The starting design is a 90-residue minibinder that lays its strands across a strand-rich face of its target, a CHRD domain of the dorsal-ventral patterning protein Sog from Drosophila melanogaster.

Starting design: MEDTYDVEDGTVIYFEAIDMQLVIQDGEIILFHDDEITDITADELIEKLSSRPKDGPVRVIDKDDEETYPKSIRIRDKNGETITVRVSQN

Target: NMKHYAALLTGRTSYFLKGEEMKSMYTTYNPQNVVATARFLFHKKNLYYSFYTSSRIGRPRAIQFVDDAGVILEEHQLETTLAGTLSVYQNATGKICGVWRRVPRDYKRILRDDRLHVVLLWGNKQQAELALAGKVAKYTA

Modelled complex:
Amino acid sequence: NMKHYAALLTGRTSYFLKGEEMKSMYTTYNPQNVVATARFLFHKKNLYYSFYTSSRIGRPRAIQFVDDAGVILEEHQLETTLAGTLSVYQNATGKICGVWRRVPRDYKRILRDDRLHVVLLWGNKQQAELALAGKVAKYTA
Amino acid sequence: MEDTYDVEDGTVIYFEAIDMQLVIQDGEIILFHDDEITDITADELIEKLSSRPKDGPVRVIDKDDEETYPKSIRIRDKNGETITVRVSQN
Repeated sequence: NMKHYAALLTGRTSYFLKGEEMKSMYTTYNPQNVVATARFLFHKKNLYYSFYTSSRIGRPRAIQFVDDAGVILEEHQLETTLAGTLSVYQNATGKICGVWRRVPRDYKRILRDDRLHVVLLWGNKQQAELALAGKVAKYTA
Repeated sequence: MEDTYDVEDGTVIYFEAIDMQLVIQDGEIILFHDDEITDITADELIEKLSSRPKDGPVRVIDKDDEETYPKSIRIRDKNGETITVRVSQN
């Protein structure tokens, strides 16, 4: 009944979403070797997540869950908590943990069908200085 | 008077010394540790904590995003089993 997922988030390449908006978000800051990894557990309508980022890029401001068209389905600000959303920066790893509670049925289908993407954003709300993005894919050990 | 925090749904518990987080949600104990996210029982949590040093603060964030550092916490798993974790901060 529990489903595990993972994502590799990069600043460019095969996780590029359609549209000029995503392209412009990537062009302001795209150092090589800047990646993030994410792990997810979907359980009882909740999507639990953890992100690890490289230490050189600082702490992101937001997490966005988007579909294949780049439509934002859910956004978590790292300074704003819905109960159970964590921002923990223990050391150089950039670890962030949290939960998307009560994921709507339509969005659960997007996750199930491998059409969900996740984006980590740095910068202000008007223009992201860096976006790392990746597709959320089923993970089996 | 005991300073034991009874954990409610929506609570997050962070064991800072071992970089381990728990989220209590819908009667489940969700463990975030070593790049893994797993569902565990009270017995499994006891085993996890018994094999590791528990020095350092334990941060509790409740459903209303209020942060506290209790000296003791009580967690109930989905089977009704409870565990009391004492913070060895003196």

Every verdict on binding here comes from a prediction, as does every structure, and nothing is measured.

At the center of the interface, the binder's Ile30, Phe32 and Ile37 gather around target Tyr48, together also reaching Leu41, Tyr49 and Cys97. Polar contacts surround them: binder Asp19 and Gln21 hydrogen-bond to target Lys95, binder Asp35 to target Arg39 and Tyr52, and binder Glu28 forms a salt bridge with target Lys44. Each candidate makes one substitution in the parent, meaning the best design so far.

## Candidate 1

What happens when binder Gly10, in strand 2, changes to Leu?

Prediction: The calculation disfavors it. Gly10 only grazes target Arg101, and with leucine the binder cannot be placed reliably. The position may need glycine's small size or backbone freedom, but the contacts do not settle this.

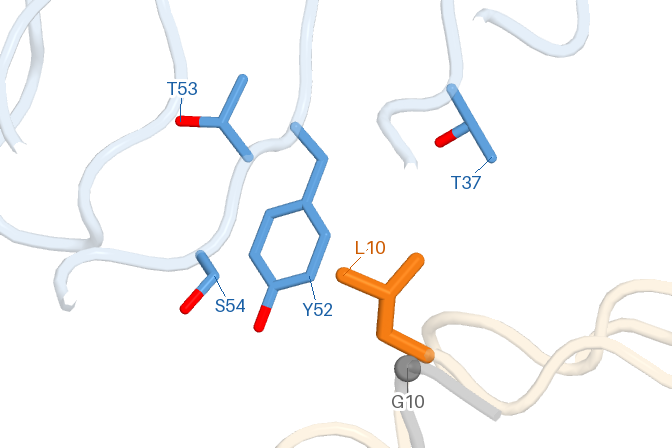
Gly10 to Leu, with the parent overlaid on the new pose, the old side chain gray, the new one orange, and target Thr37, Tyr52, Thr53 and Ser54 blue. Each close-up shows one of several predicted models, with close polar atoms joined by dashes; the text counts only contacts that most of the models share.

## Candidate 2

How does the binder fare with Glu28 to Asp in strand 4?

Prediction: It comes out about level with the parent. The shorter acid keeps the salt bridge to target Lys44 and the contact with His43, to which it adds a hydrogen bond. Either length appears to serve, and Glu28 stays.

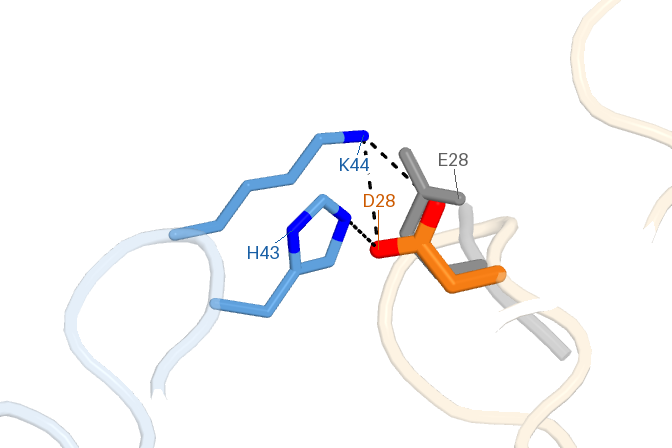
Glu28 to Asp beside target His43 and Lys44.

## Candidate 3

What follows from Gln21 to Trp in the binder's strand 3?

Prediction: The modelled interaction is essentially unchanged. Glutamine hydrogen-bonds to target Lys95 and touches Cys97, while tryptophan loses that bond and rests against Val88, Lys95 and Cys97. Added packing may offset the lost polar contact. The substitution is not kept.

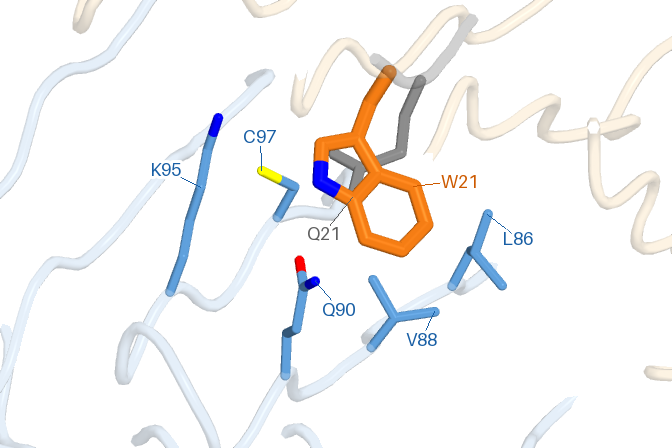
Gln21 to Trp among target Leu86, Val88, Gln90, Lys95 and Cys97.

## Candidate 4

And what of Gln21 to Tyr at the same binder position?

Prediction: This candidate is a poorer predicted binder. Glutamine's contacts with target Lys95 and Cys97 give way to a complex with no dependable arrangement. Since the larger tryptophan is tolerated, bulk alone cannot explain the result.

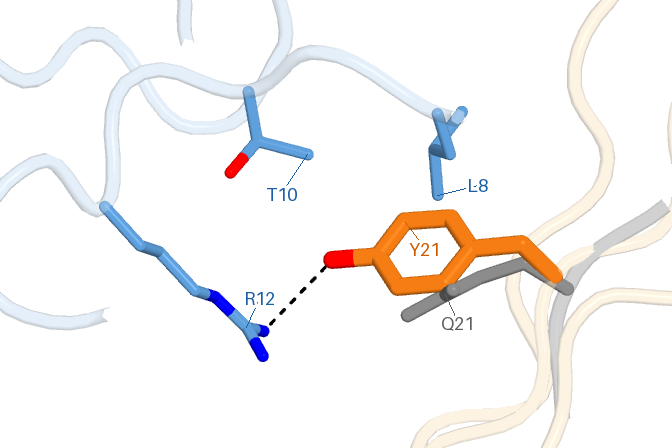
Gln21 to Tyr, with the parent overlaid on the new pose and target Leu8, Thr10 and Arg12 drawn.

## Candidate 5

What does Ile30 to Val do in the binder's strand 4?

Prediction: The modelled interface deteriorates. Isoleucine sits against target Leu41 and Tyr48, whereas the valine variant has no trustworthy placement. Valine is just one carbon smaller, which suggests that this hydrophobic patch needs isoleucine's full reach.

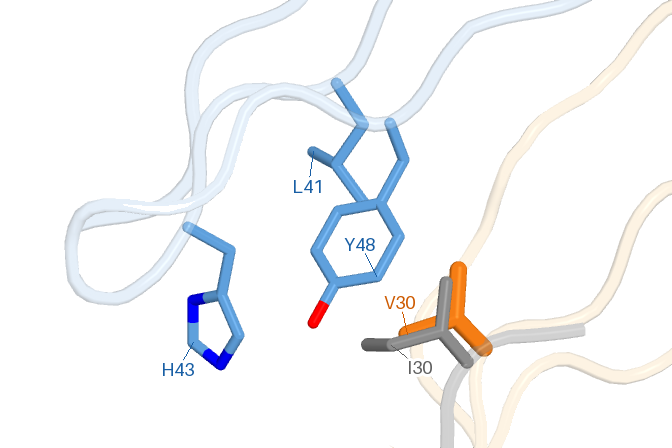
Ile30 to Val with target Leu41, His43 and Tyr48.

## Candidate 6

How does Glu16 to Asn, in a binder loop, compare with the parent?

Prediction: The calculation has no real preference. Glutamate makes no lasting target contact, and the neutral asparagine hydrogen-bonds to target Tyr89. Losses elsewhere, including the bond from binder Asp26 to target Asn46, may cancel the gains. Glu16 remains.

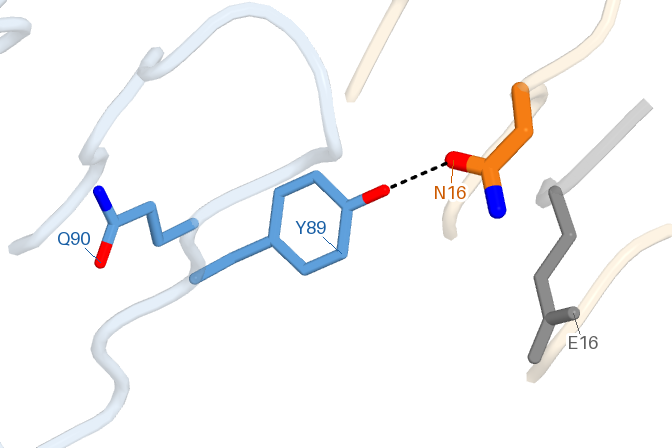
Glu16 to Asn near target Tyr89 and Gln90.

## Candidate 7

What is the effect of Ile37 to Val in the binder's strand 5?

Prediction: Computed binding stays about the same. Isoleucine touches target Arg39, Phe40, Leu41, Tyr48 and Tyr49 and has a backbone hydrogen bond to His4, while valine meets only His4 and Arg39. The binder shifts, bringing its Val12 against target Tyr48, and this rearrangement may compensate. Ile37 is retained.

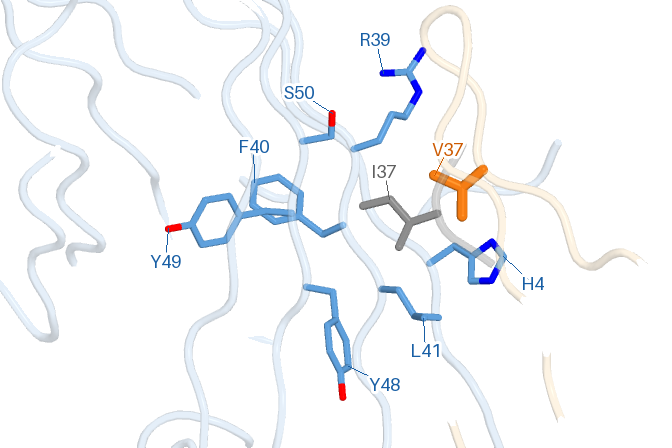
Ile37 to Val amid target His4, Arg39, Phe40, Leu41, Tyr48 and Tyr49.

## Candidate 8

Where does Glu28 to Ala, in strand 4, leave the binder?

Prediction: It roughly ties with the parent, which stays in place. Alanine gives up the salt bridge to target Lys44 and scarcely reaches His43. That charge pair apparently contributes little, as is common where water competes for both partners.

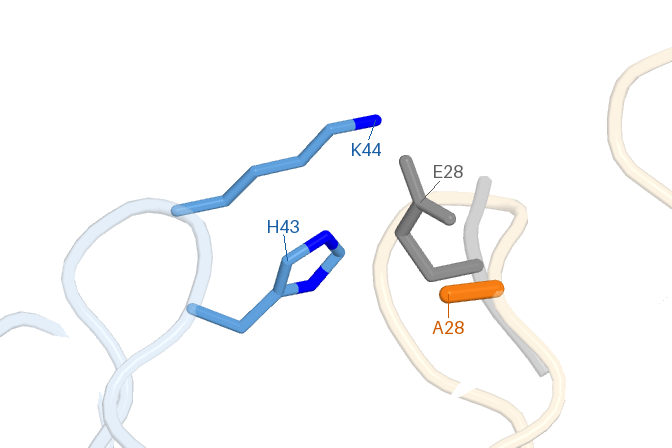
Glu28 to Ala with target His43 and Lys44.

## Candidate 9

What comes of Asp26 to Glu in a binder loop?

Prediction: The modelled interface holds steady. Aspartate hydrogen-bonds to target Asn46, which the longer glutamate only brushes. The bond seems dispensable, although new contacts elsewhere, such as binder Ile61 against target Val88, may cover for it. The parent is unchanged.

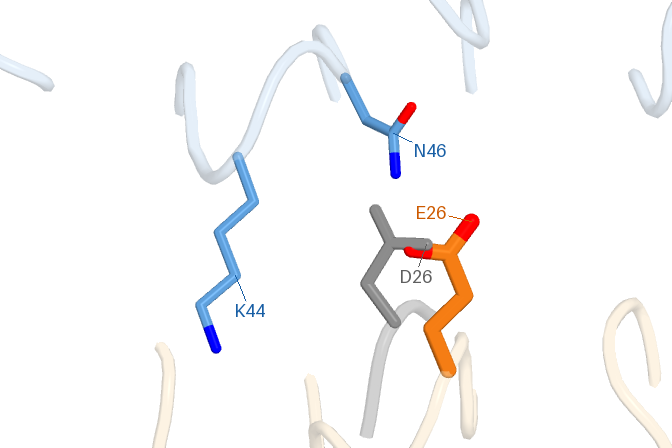
Asp26 to Glu near target Lys44 and Asn46.

## Candidate 10

How does the calculation treat Lys63 to Phe in a binder loop?

Prediction: The candidate comes out behind. Lys63 has no persistent contact with the target, yet replacing its flexible, charged side chain with an aromatic ring leaves the binder's placement uncertain. The contacts offer no explanation.

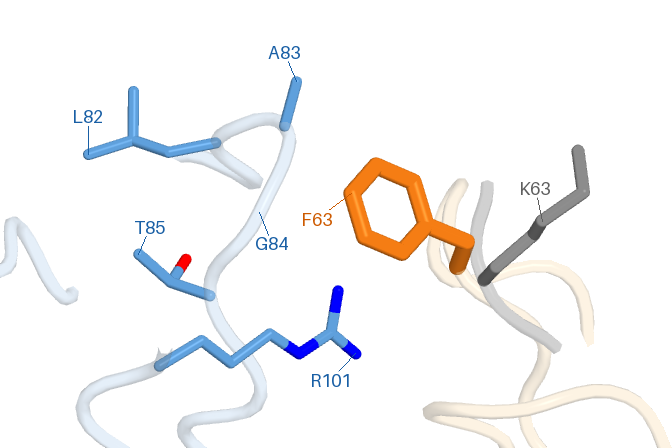
Lys63 to Phe, with the parent overlaid on the new pose beside target Leu82, Ala83, Gly84, Thr85 and Arg101.

## Candidate 11

What results from Asp19 to Ser in the binder's strand 3?

Prediction: The modelled interaction gets weaker. Asp19 has a backbone hydrogen bond to target Lys95, and the serine variant settles into no reliable pose. Serine could make the same backbone bond, so the side chain's shape or polar reach may matter.

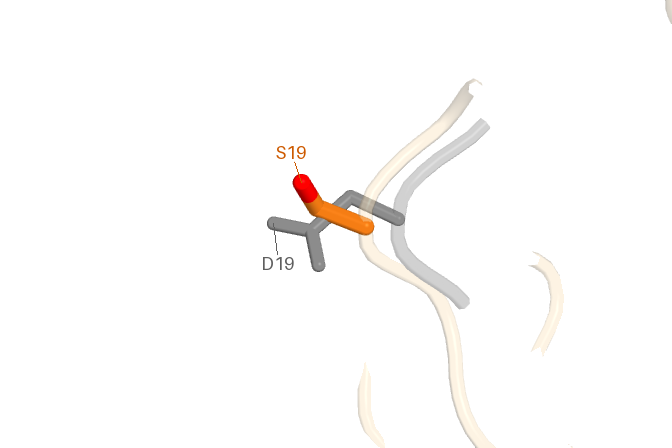
Asp19 to Ser, with the parent overlaid on the new pose and no target residue near enough to draw.

## Candidate 12

How does the binder respond to Asp39 to Val in strand 5?

Prediction: The calculation favors this candidate, and it becomes the parent. Aspartate lies against target Met2, and valine keeps that contact while adding His43. A small nonpolar side chain plausibly suits the methionine better than a charge does, and valine is generally well suited to strands.

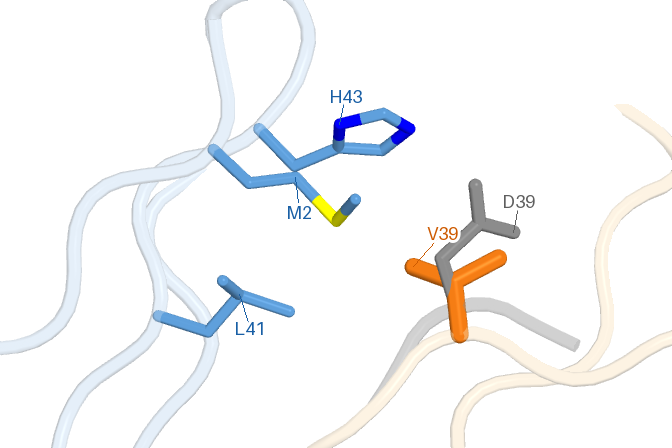
Asp39 to Val beside target Met2, Leu41 and His43.

## Candidate 13

What happens with Val39 to Trp at that same binder position?

Prediction: It falls far behind, so Val39 stays. Valine fits against target Met2 and His43, but tryptophan yields no credible docking arrangement. With aspartate and valine both accommodated, the likely reading is that the site lacks room for a large ring system.

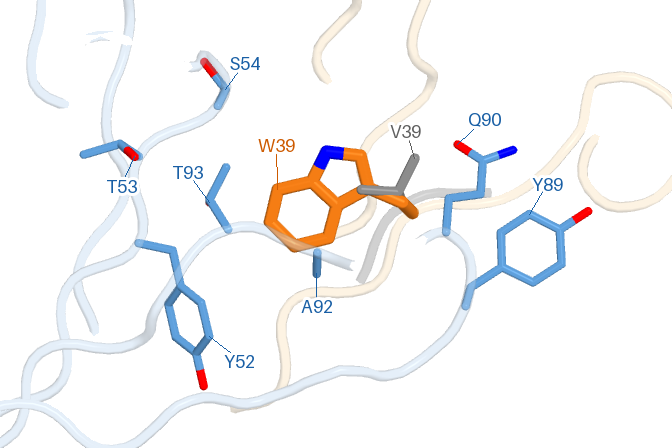
Val39 to Trp, with the parent overlaid on the new pose and target residues including Tyr52, Tyr89, Gln90 and Thr93.

## Candidate 14

What does Val12 to Trp do in the binder's strand 2?

Prediction: The modelled interaction gets much stronger, and Trp12 is carried forward. In the parent, valine touches target Leu86 and Val88, whereas tryptophan spans Leu86, Ser87, Cys97 and Gly98. Its broad ring probably covers surface that valine cannot reach, helped by the absence of a side chain on Gly98. Binder Val23 also comes to meet target Tyr48, while binder Gln21 loses its hold on target Lys95.

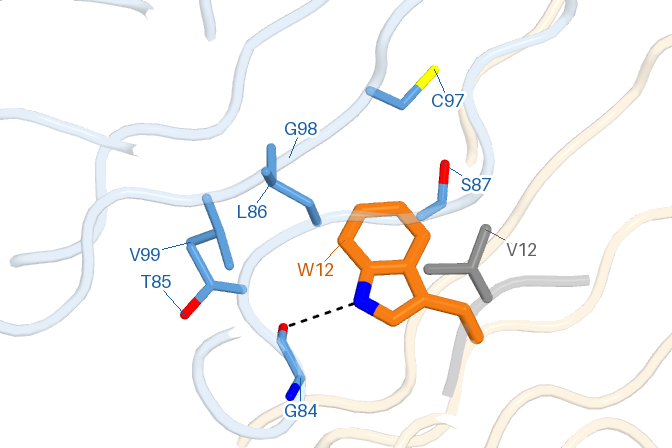
Val12 to Trp with target Gly84 through Ser87 and Cys97 through Val99.

## Candidate 15

How does Val23 to Tyr, in the binder's strand 3, turn out?

Prediction: The modelled interface improves, making this the new parent. Valine touches only target Tyr48, and tyrosine extends to Val99 as well. The ring appears to enlarge the central hydrophobic contact. Nearby, binder Gln21 regains its hydrogen bond to target Lys95, while binder Gln25 loses its contact with target Tyr48 and its bond to Arg101.

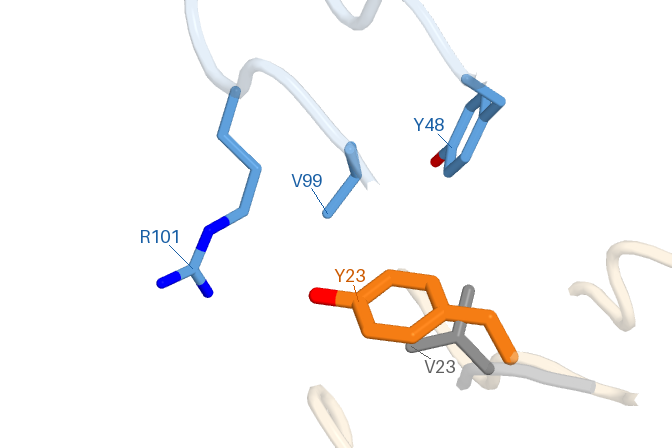
Val23 to Tyr beside target Tyr48, Val99 and Arg101.

## Candidate 16

What is the outcome of Asp19 to Asn in the binder's strand 3?

Prediction: Expected binding hardly moves, and Asp19 stays. In this parent, aspartate hydrogen-bonds to target Asn91 and forms a salt bridge with Lys95, whereas asparagine makes a backbone hydrogen bond to Lys95. Given serine's poorer showing in an earlier parent, size and polar shape may count for more than charge.

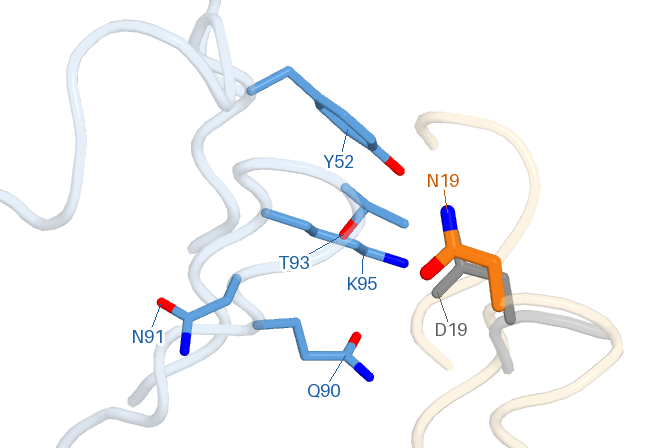
Asp19 to Asn among target Tyr52, Gln90, Asn91, Thr93 and Lys95.

## Candidate 17

Where does Asp62 to Ala, in the binder's strand 6, stand against the parent?

Prediction: The two are about even in the calculation. Aspartate has no stable target contact, and alanine merely skims target Ala83. The position seems peripheral, and the substitution is not adopted.

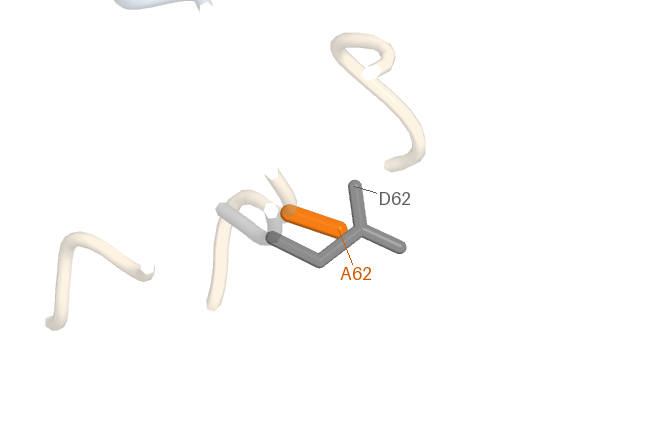
Asp62 to Ala, with no target residue close enough to show.

## Candidate 18

What follows from Asp65 to Trp in the binder's strand 7?

Prediction: It is a comparable predicted binder, so the parent stands. Aspartate touches target Ala83, while tryptophan lies against Thr81, Ser87, Val88 and Tyr89 and hydrogen-bonds to the Thr81 backbone. The wider contact brings no clear benefit, perhaps because binder Asp19 loses its salt bridge with target Lys95, though the contacts leave the cause open.

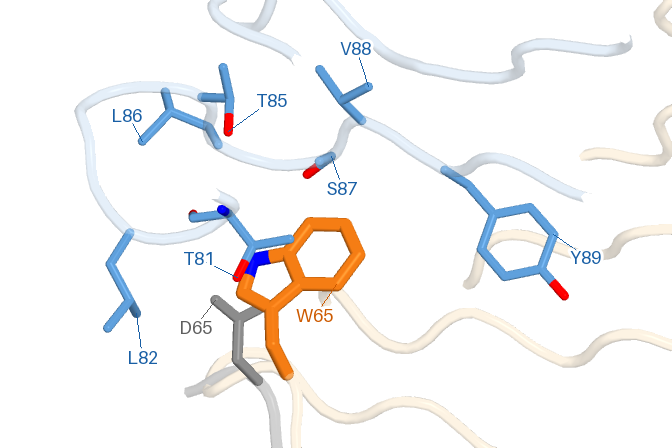
Asp65 to Trp with target Thr81, Leu82 and Thr85 through Tyr89.

## The best design and what the target wants

The best design combines Asp39 to Val, Val12 to Trp and Val23 to Tyr. It comes out far ahead of the start in the prediction, and its interface is modelled with confidence.

Final design: MEDTYDVEDGTWIYFEAIDMQLYIQDGEIILFHDDEITVITADELIEKLSSRPKDGPVRVIDKDDEETYPKSIRIRDKNGETITVRVSQN

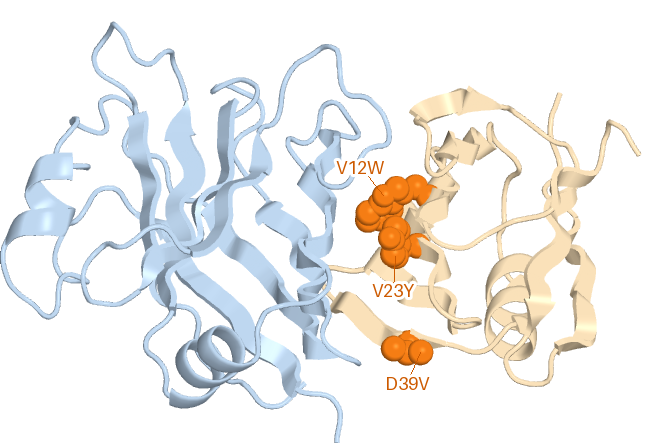
The whole final complex, with the target pale blue, the binder pale orange, and binder Trp12, Tyr23 and Val39 as orange spheres.

The predictions favor nonpolar coverage of the target's strands, with each side chain sized to its site. That means tryptophan at binder position 12 over target Cys97 and Gly98, tyrosine at 23 against target Tyr48 and Val99, and a compact valine at 39 beside target Met2 and His43. Binder Ile30, Phe32 and Ile37 complete the cluster around target Tyr48. Position 30 prefers isoleucine to valine, whereas 37 accepts valine with a shift in pose.

Around this core, the calculation favors aspartate or asparagine at binder position 19, near target Lys95, and accepts glutamine or tryptophan at 21. Binder Asp35 hydrogen-bonds to target Arg39 and Tyr52 in both the starting and final designs, though neither it nor Phe32 is tested by substitution. The changes tried at binder positions 16, 26, 28, 62 and 65 make little predicted difference, even when they add contacts or remove a salt bridge.

The predictions argue against trimming the binder's Ile30 to valine or Asp19 to serine, and against leucine at 10, tyrosine at 21, phenylalanine at 63 and especially tryptophan at 39. Aromatic bulk helps in these models only at particular sites, where it extends the packing over target Tyr48 and Cys97 through Val99.